# Mutating a minibinder against a putative ThiS family protein

The target is a putative ThiS family protein from Nitrososphaerota.

Target sequence: MITIKLLGGARKSFDSESIILDVNSITIGDLLEHLLSIKPNNTLDLDTKNILVAVNGIDSSALEGRNTLIQTNDTVSIIPVIHGGA

Starting binder: SAKELEMVRDLIVVIKAMAKQSPEEARDTLIDFLNQEKGVPPALASLAEELKNAGSAREGVKKILRKILELFKNHPLYPQLKAQAMKVINQ

Predicted complex (target, then binder):
């Protein structure tokens, strides 16, 4: 199982602290698409273009970005940010 | 401990995100983190309540980050933690 920790605005988007995925692996890119597909309609928007994603405490920008592979027993943190170029 | 090291690594990442957030979003992000971490020292849990009750999000976040830095001043990852925390404090 993969544990998705939802922080800040992400918690409000899903009205939850976490999501558990029962899969062997998934990329960050596919994870974000999955999250958008399951997000309730009347909650805070999840802007996946302005989001920090960390895998086991490592910022995905220091990994393979959206191509980063997440595996079973990994913990992922989803933290929406305000990009400075707004 | 291994659990404390993992928590401090997560905290560094959370603070990195906070530097890119509004003061109100940074407050909420830090509260959520402090309330969700298992194996967190009780002193960290009490900081979540203090931050929740702060009258100013910006000043509350700065104050709590300084307390977090003091709590972990002898931790092996303190230099990294301080570097990220000071970016938020100096905004």
């Amino acid at each position: 199982m993969i544990t998705i920790k939802l922080l800040g605005g992400a918690r409000k988007s899903f009205d939850s602290e976490s999501i558990i995925l029962d899969v062997n692996s998934i990329t960050i890119g596919d994870l974000l698409e999955h999250l958008l597909s399951i997000k309730p309609n009347n909650t805070l928007d999840l802007d996946t273009k302005n989001i920090l994603v960390a895998v086991n405490g490592i910022d995905s920008s220091a990994l393979e970005g959206r191509n980063t592979l997440i595996q079973t027993n990994d913990t992922v943190s989803i933290i929406p940010v305000i990009h400075g170029g707004a | 401990s291994a659990k404390e090291l993992e928590m401090v690594r997560d905290l560094i990442v959370v603070i990195k995100a906070m530097a890119k957030q509004s003061p109100e979003e940074a407050r909420d992000t830090l509260i959520d983190f402090l309330n969700q971490e298992k194996g967190v020292p009780p002193a960290l849990a009490s900081l979540a309540e203090e931050l929740k009750n702060a009258g100013s999000a910006r000043e509350g976040v700065k104050k709590i980050l300084r307390k977090i830095l003091e709590l972990f001043k002898n931790h092996p990852l303190y230099p990294q933690l301080k570097a990220q925390a000071m970016k938020v404090i100096n905004q």

All structures, and all judgments of whether a mutation strengthens, weakens or preserves binding, are computed rather than measured.

## Trial 1: E25L and D32K

In the binder's helix 2, E25 rests against target I82, while D32 forms a salt bridge with target R11 and hydrogen-bonds to the target's G8 backbone. The predicted verdict on E25L with D32K is greatly reduced binding. No reliable pose emerges. Lysine beside R11 would turn attraction into repulsion, though E25L may contribute. The starting design remains the running best.

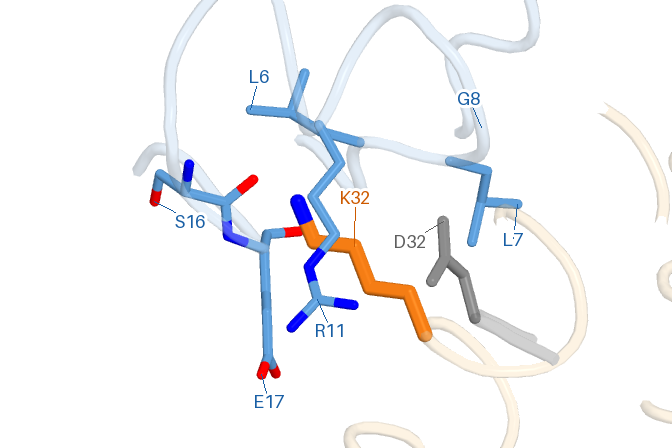
D32K, overlaid on the earlier pose near target G8 and R11, with the old side chain gray, the new one orange and target residues blue. Each close-up shows one of several predicted models, with close polar atoms joined by dashes; some don't hold up in repeat predictions, and the text doesn't count them.

## Trial 2: A17M and Q36W

Binder A17, in helix 1, nestles against target L52 and I79. Q36, in helix 2, hydrogen-bonds to the target's L6 backbone and touches its E17. Predicted binding after A17M and Q36W deteriorates sharply. The binder docks differently: M17 spreads across target L52 to A54, D59 and I79, and W36 moves to target G8, G9, K12 and L44. The larger side chains may not fit the original arrangement.

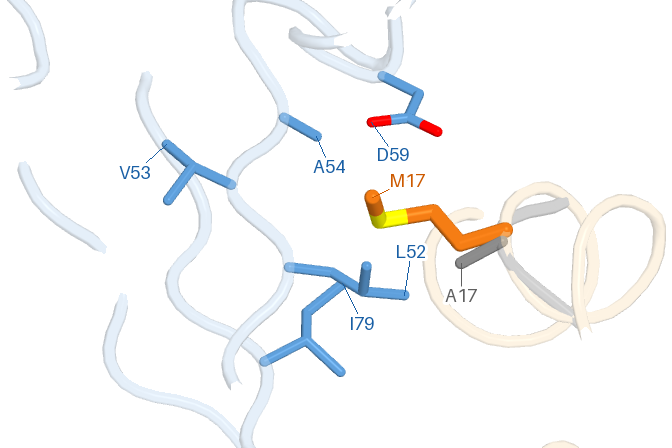
A17M near target L52, A54 and I79, with the old binder overlaid on the new pose.

## Trial 3: A17M and D32A

This pair enlarges binder A17, beside target L52 and I79, and trims D32, the partner of target R11. The computed outcome is a strongly destabilized complex. No dependable pose is found. Alanine cannot supply aspartate's polar bonds, and methionine may again crowd the interface.

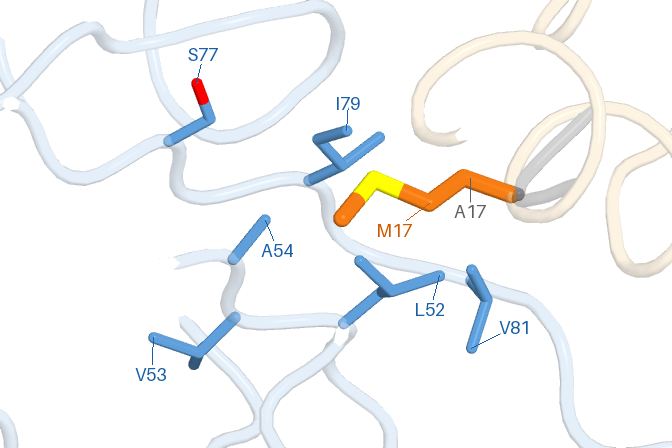
A17M, overlaid on the earlier pose near target L52 and I79.

## Trial 4: D28A and E37M

Binder D28, in helix 2, forms a salt bridge with target K12, and loop residue E37 forms one with target K5. The short version for D28A with E37M: likely much better binding. Neither new residue keeps steady contact, and binder D10 also loses target K5, while binder V13 gains target D59 and D32 gains target L7. These salt bridges seem dispensable, though the contacts do not clearly explain the gain. This becomes the running best.

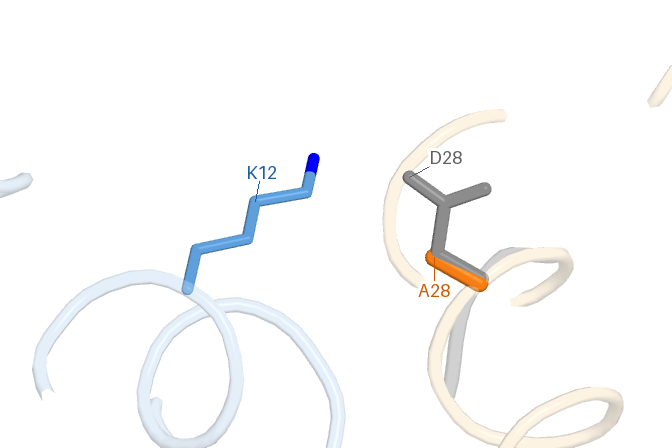
D28A beside target K12.

## Trial 5: V14W and P23A

Binder V14, in helix 1, grazes target L7 and I79; P23, in helix 2, has no lasting contact. The predicted verdict on V14W with P23A is much weaker binding. The variant has no convincing pose. Tryptophan may be too bulky here, or losing proline may alter the start of helix 2.

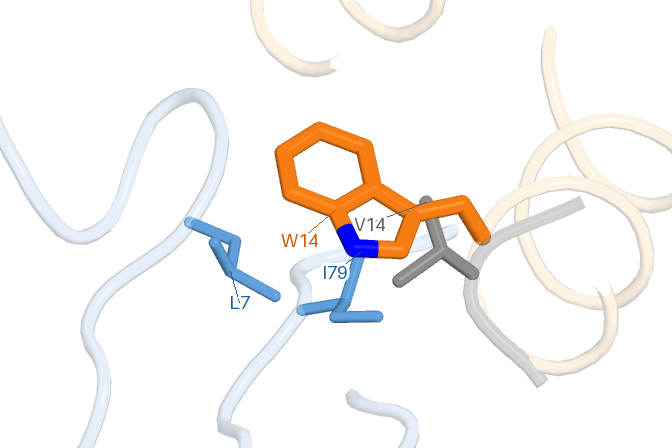
V14W beside target L7 and I79.

## Trial 6: V13I and E25L

Binder V13 lies against target A54, G57 and D59, and E25 brushes target I82. Modelled binding after V13I and E25L falls steeply. I13 keeps A54 but trades G57 and D59 for S77, and L25 meets target I82 and H83. Binder K20 loses its backbone hydrogen bond to I82, and A17 loses target L52. Even a little extra bulk may unseat helix 1, although both mutations are suspects.

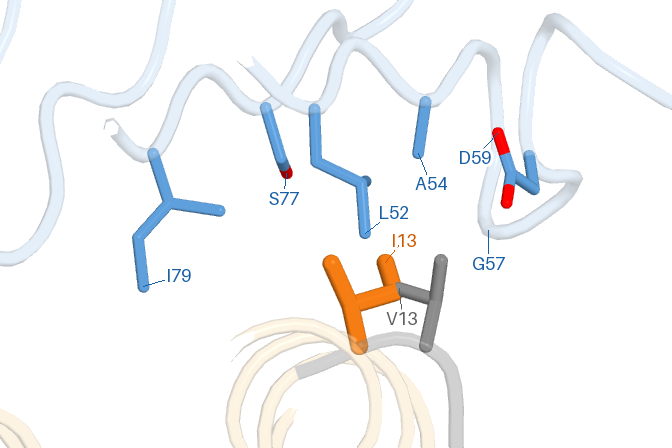
V13I among target A54, G57, D59 and S77.

## Trial 7: Q36E and Q80E

Binder Q36 bonds to the target's L6 backbone, whereas binder Q80, in helix 5, makes no steady contact. Together, Q36E and Q80E are predicted to destabilize the complex greatly. The pose shifts, E36 moves to target G8 and R11, and binder K16 loses its salt bridge with target D59. E80 stays clear. Glutamate lacks glutamine's hydrogen-bond donor and may be repelled by target E17.

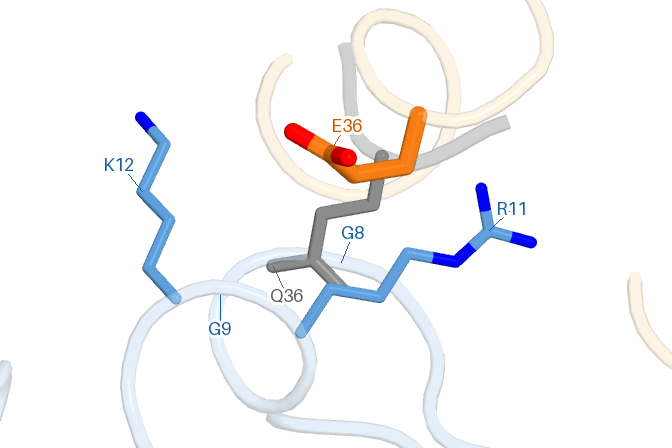
Q36E near target G8 and R11, with the old binder overlaid on the new pose.

## Trial 8: K20M and A28D

Binder K20, in helix 1, leans on target V81 and shares a backbone hydrogen bond with target I82; A28 has no stable partner. The short version for K20M with A28D: likely better binding. M20 keeps lysine's contacts, and D28 restores the bridge to target K12. Uncharged methionine plausibly suits hydrophobic V81, but either mutation could be responsible. This is the new running best, retaining E37M.

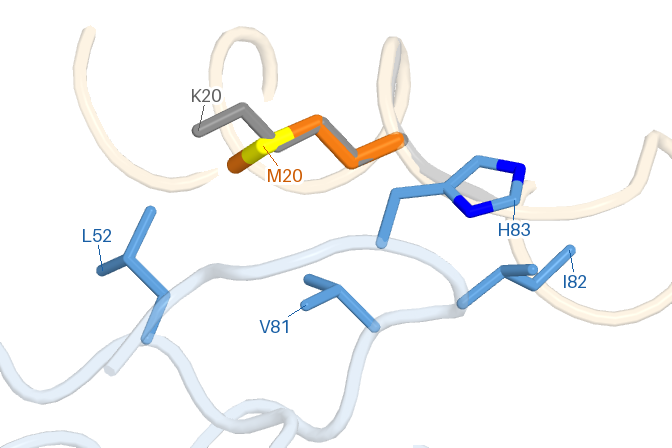
K20M beside target V81 and I82.

## Trial 9: R9N and S22G

Binder R9, in helix 1, skims target G57, and loop residue S22 skims target I82. The predicted verdict on R9N with S22G is essentially unchanged binding. Both replacements keep those faint contacts, suggesting that the original side chains contribute little. The running best stands.

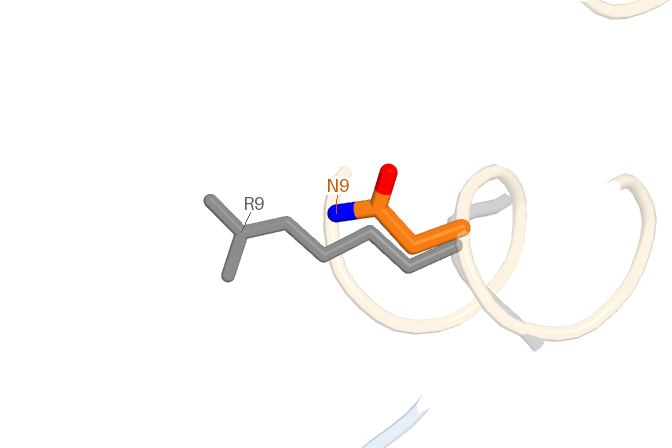
R9N, with no target residue near enough to draw.

## Trial 10: Q21K and S22D

In the binder's loop, Q21 hydrogen-bonds to the target's P80 backbone and touches its V81, while S22 grazes target I82. Predicted binding after Q21K and S22D deteriorates substantially. K21 keeps the hydrogen bond but leaves V81, D22 loses contact, and the bridge from binder D28 to target K12 disappears. New charges may sit poorly beside this hydrophobic stretch.

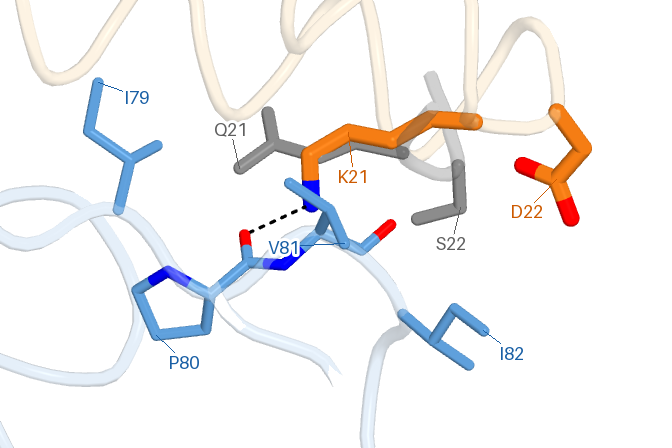
Q21K and S22D near target P80, V81 and I82.

## Trial 11: V14I and K16D

Binder V14 lightly touches target L7 and I79, and K16, in helix 1, pairs with target D59. The computed outcome of V14I with K16D is a far less stable complex. I14 settles against L7, while D16 meets target L52 and brings negative charge close to D59. That repulsion is the likelier cause.

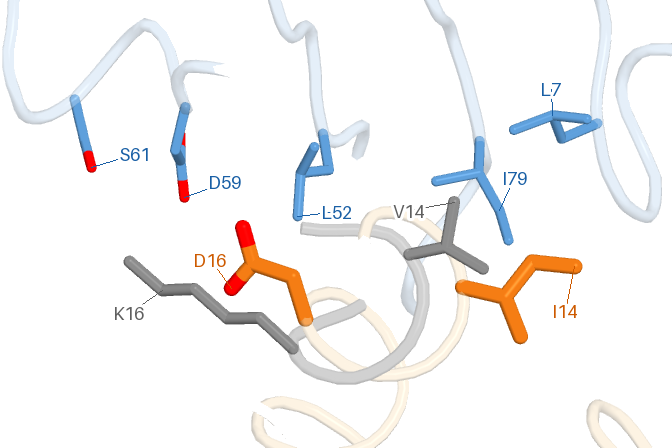
V14I and K16D near target L7, L52 and D59.

## Trial 12: K16R and D32Y

Binder K16 bridges to target D59, and D32 engages target L7, G8 and R11. The short version for K16R with D32Y: likely much worse binding. R16 touches target L52 and D59 and bonds to the G57 backbone, but forms no salt bridge. Y32 only brushes G8 and R11, and binder Q36 loses its contacts. Every replacement of D32 has removed the negative charge, which probably matters.

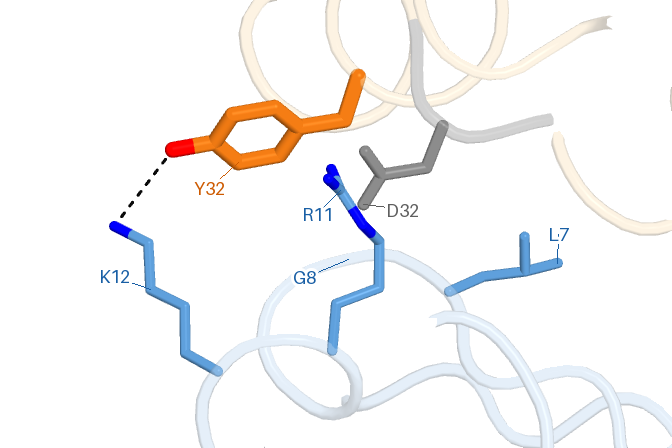
D32Y near target L7, G8 and R11.

## Trial 13: R9S and D10T

In helix 1, binder R9 grazes target G57, and D10 grazes target N56 and G57. The predicted verdict on R9S with D10T is about equal binding. S9 rests on G57, T10 skims G57 and S77, and nearby contacts reshuffle. This edge appears tolerant of small polar residues. Neither mutation is kept.

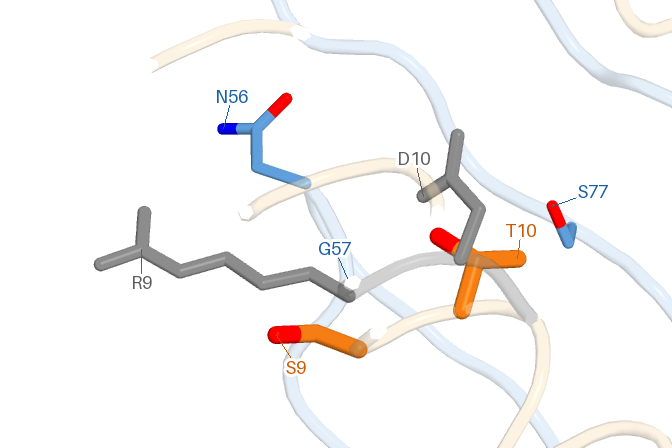
R9S and D10T near target N56, G57 and S77.

## Trial 14: L34M and P76E

Neither binder L34, in helix 2, nor loop residue P76 contacts the target consistently. Modelled binding after L34M and P76E remains comparable. The replacements also stay off the interface, which probably explains their small effect. The running best is unchanged.

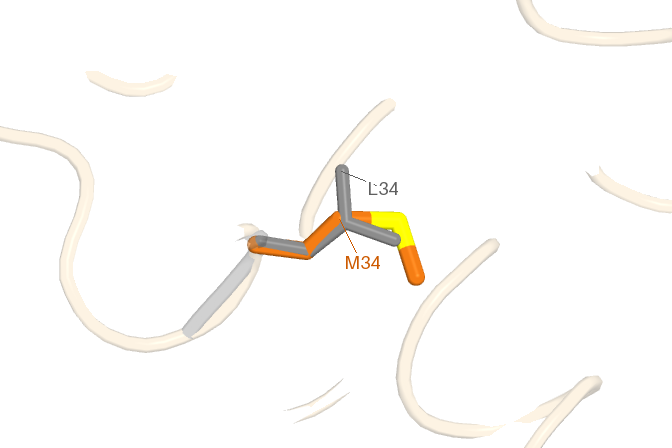
L34M, with no target residue within drawing range.

## Trial 15: V13F and Q36K

Binder V13 sits against target A54, G57 and D59, and Q36 holds the target's L6 backbone. V13F with Q36K is predicted to destabilize the complex severely. F13 reaches target L52 to A54, S77 and I79, but binder M20 loses its bond to target I82, much as K20 did in trial 6. K36 still touches target E17 but releases L6. Crowding and lost hydrogen bonds probably outweigh the added packing.

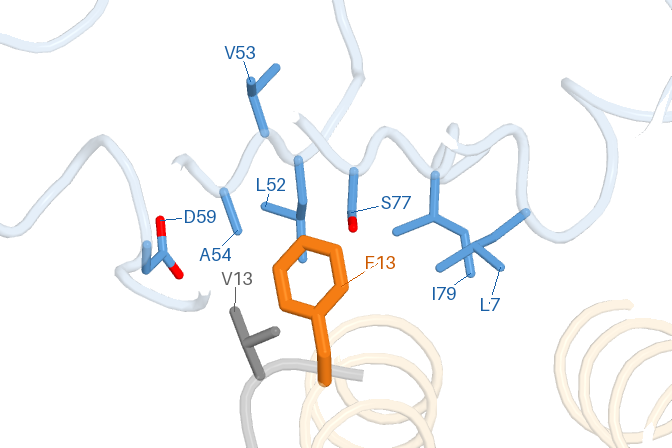
V13F among target L52, A54, S77 and I79.

## Trial 16: M20R and Q36F

Binder M20 engages target V81 and I82, and Q36 engages target L6 and E17. The short version for M20R with Q36F: likely far worse binding. The pose shifts: R20 turns to target D59, which binder K16 no longer bridges, and F36 moves to target R11. Arginine may compete with K16, and phenylalanine's ring cannot replace glutamine's hydrogen bond.

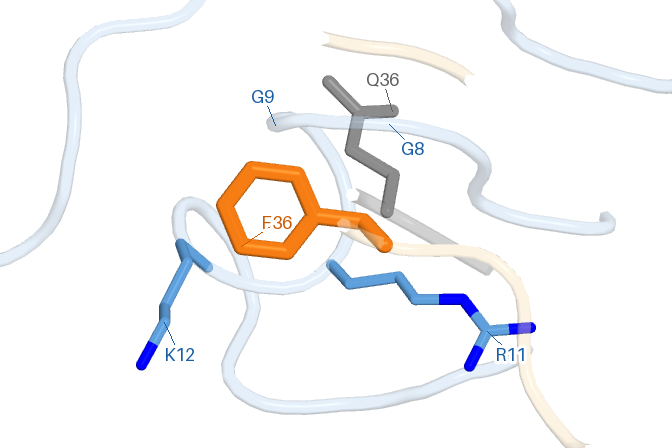
Q36F near target G8 and R11, with the old binder overlaid on the new pose.

## The final design

The overall best comes from trial 8 and differs from the start by K20M and E37M. It has a confidently modelled interface and is predicted to bind far better.

Final binder: SAKELEMVRDLIVVIKAMAMQSPEEARDTLIDFLNQMKGVPPALASLAEELKNAGSAREGVKKILRKILELFKNHPLYPQLKAQAMKVINQ

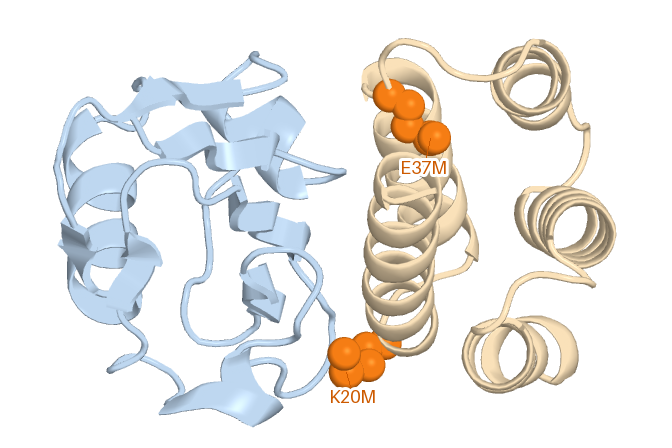
The final complex, with the target pale blue, the binder pale orange and the K20M and E37M side chains as orange spheres.

## What this target wants

Mutations came in pairs, so preferences at single positions are inferences. Along binder helix 1, the predictions favor compact hydrophobic residues: V13 against target A54 and G57, and A17 against target L52 and I79. They also favor K16 opposite target D59, M20 against target V81, and neutral Q21 bonding to the target's P80 backbone.

Along helix 2, they favor D32 for target R11 and G8, and Q36 for the target's L6 backbone. E25 is worth keeping beside target I82. D28's bridge to target K12 appears optional, bridges to target K5 seem unnecessary, and binder positions 9 and 10 accept small polar residues.

The predictions argue against extra bulk at binder positions 13, 14 and 17, negative charge facing target D59, new charges at binder positions 21 and 22, and replacing D32 or Q36.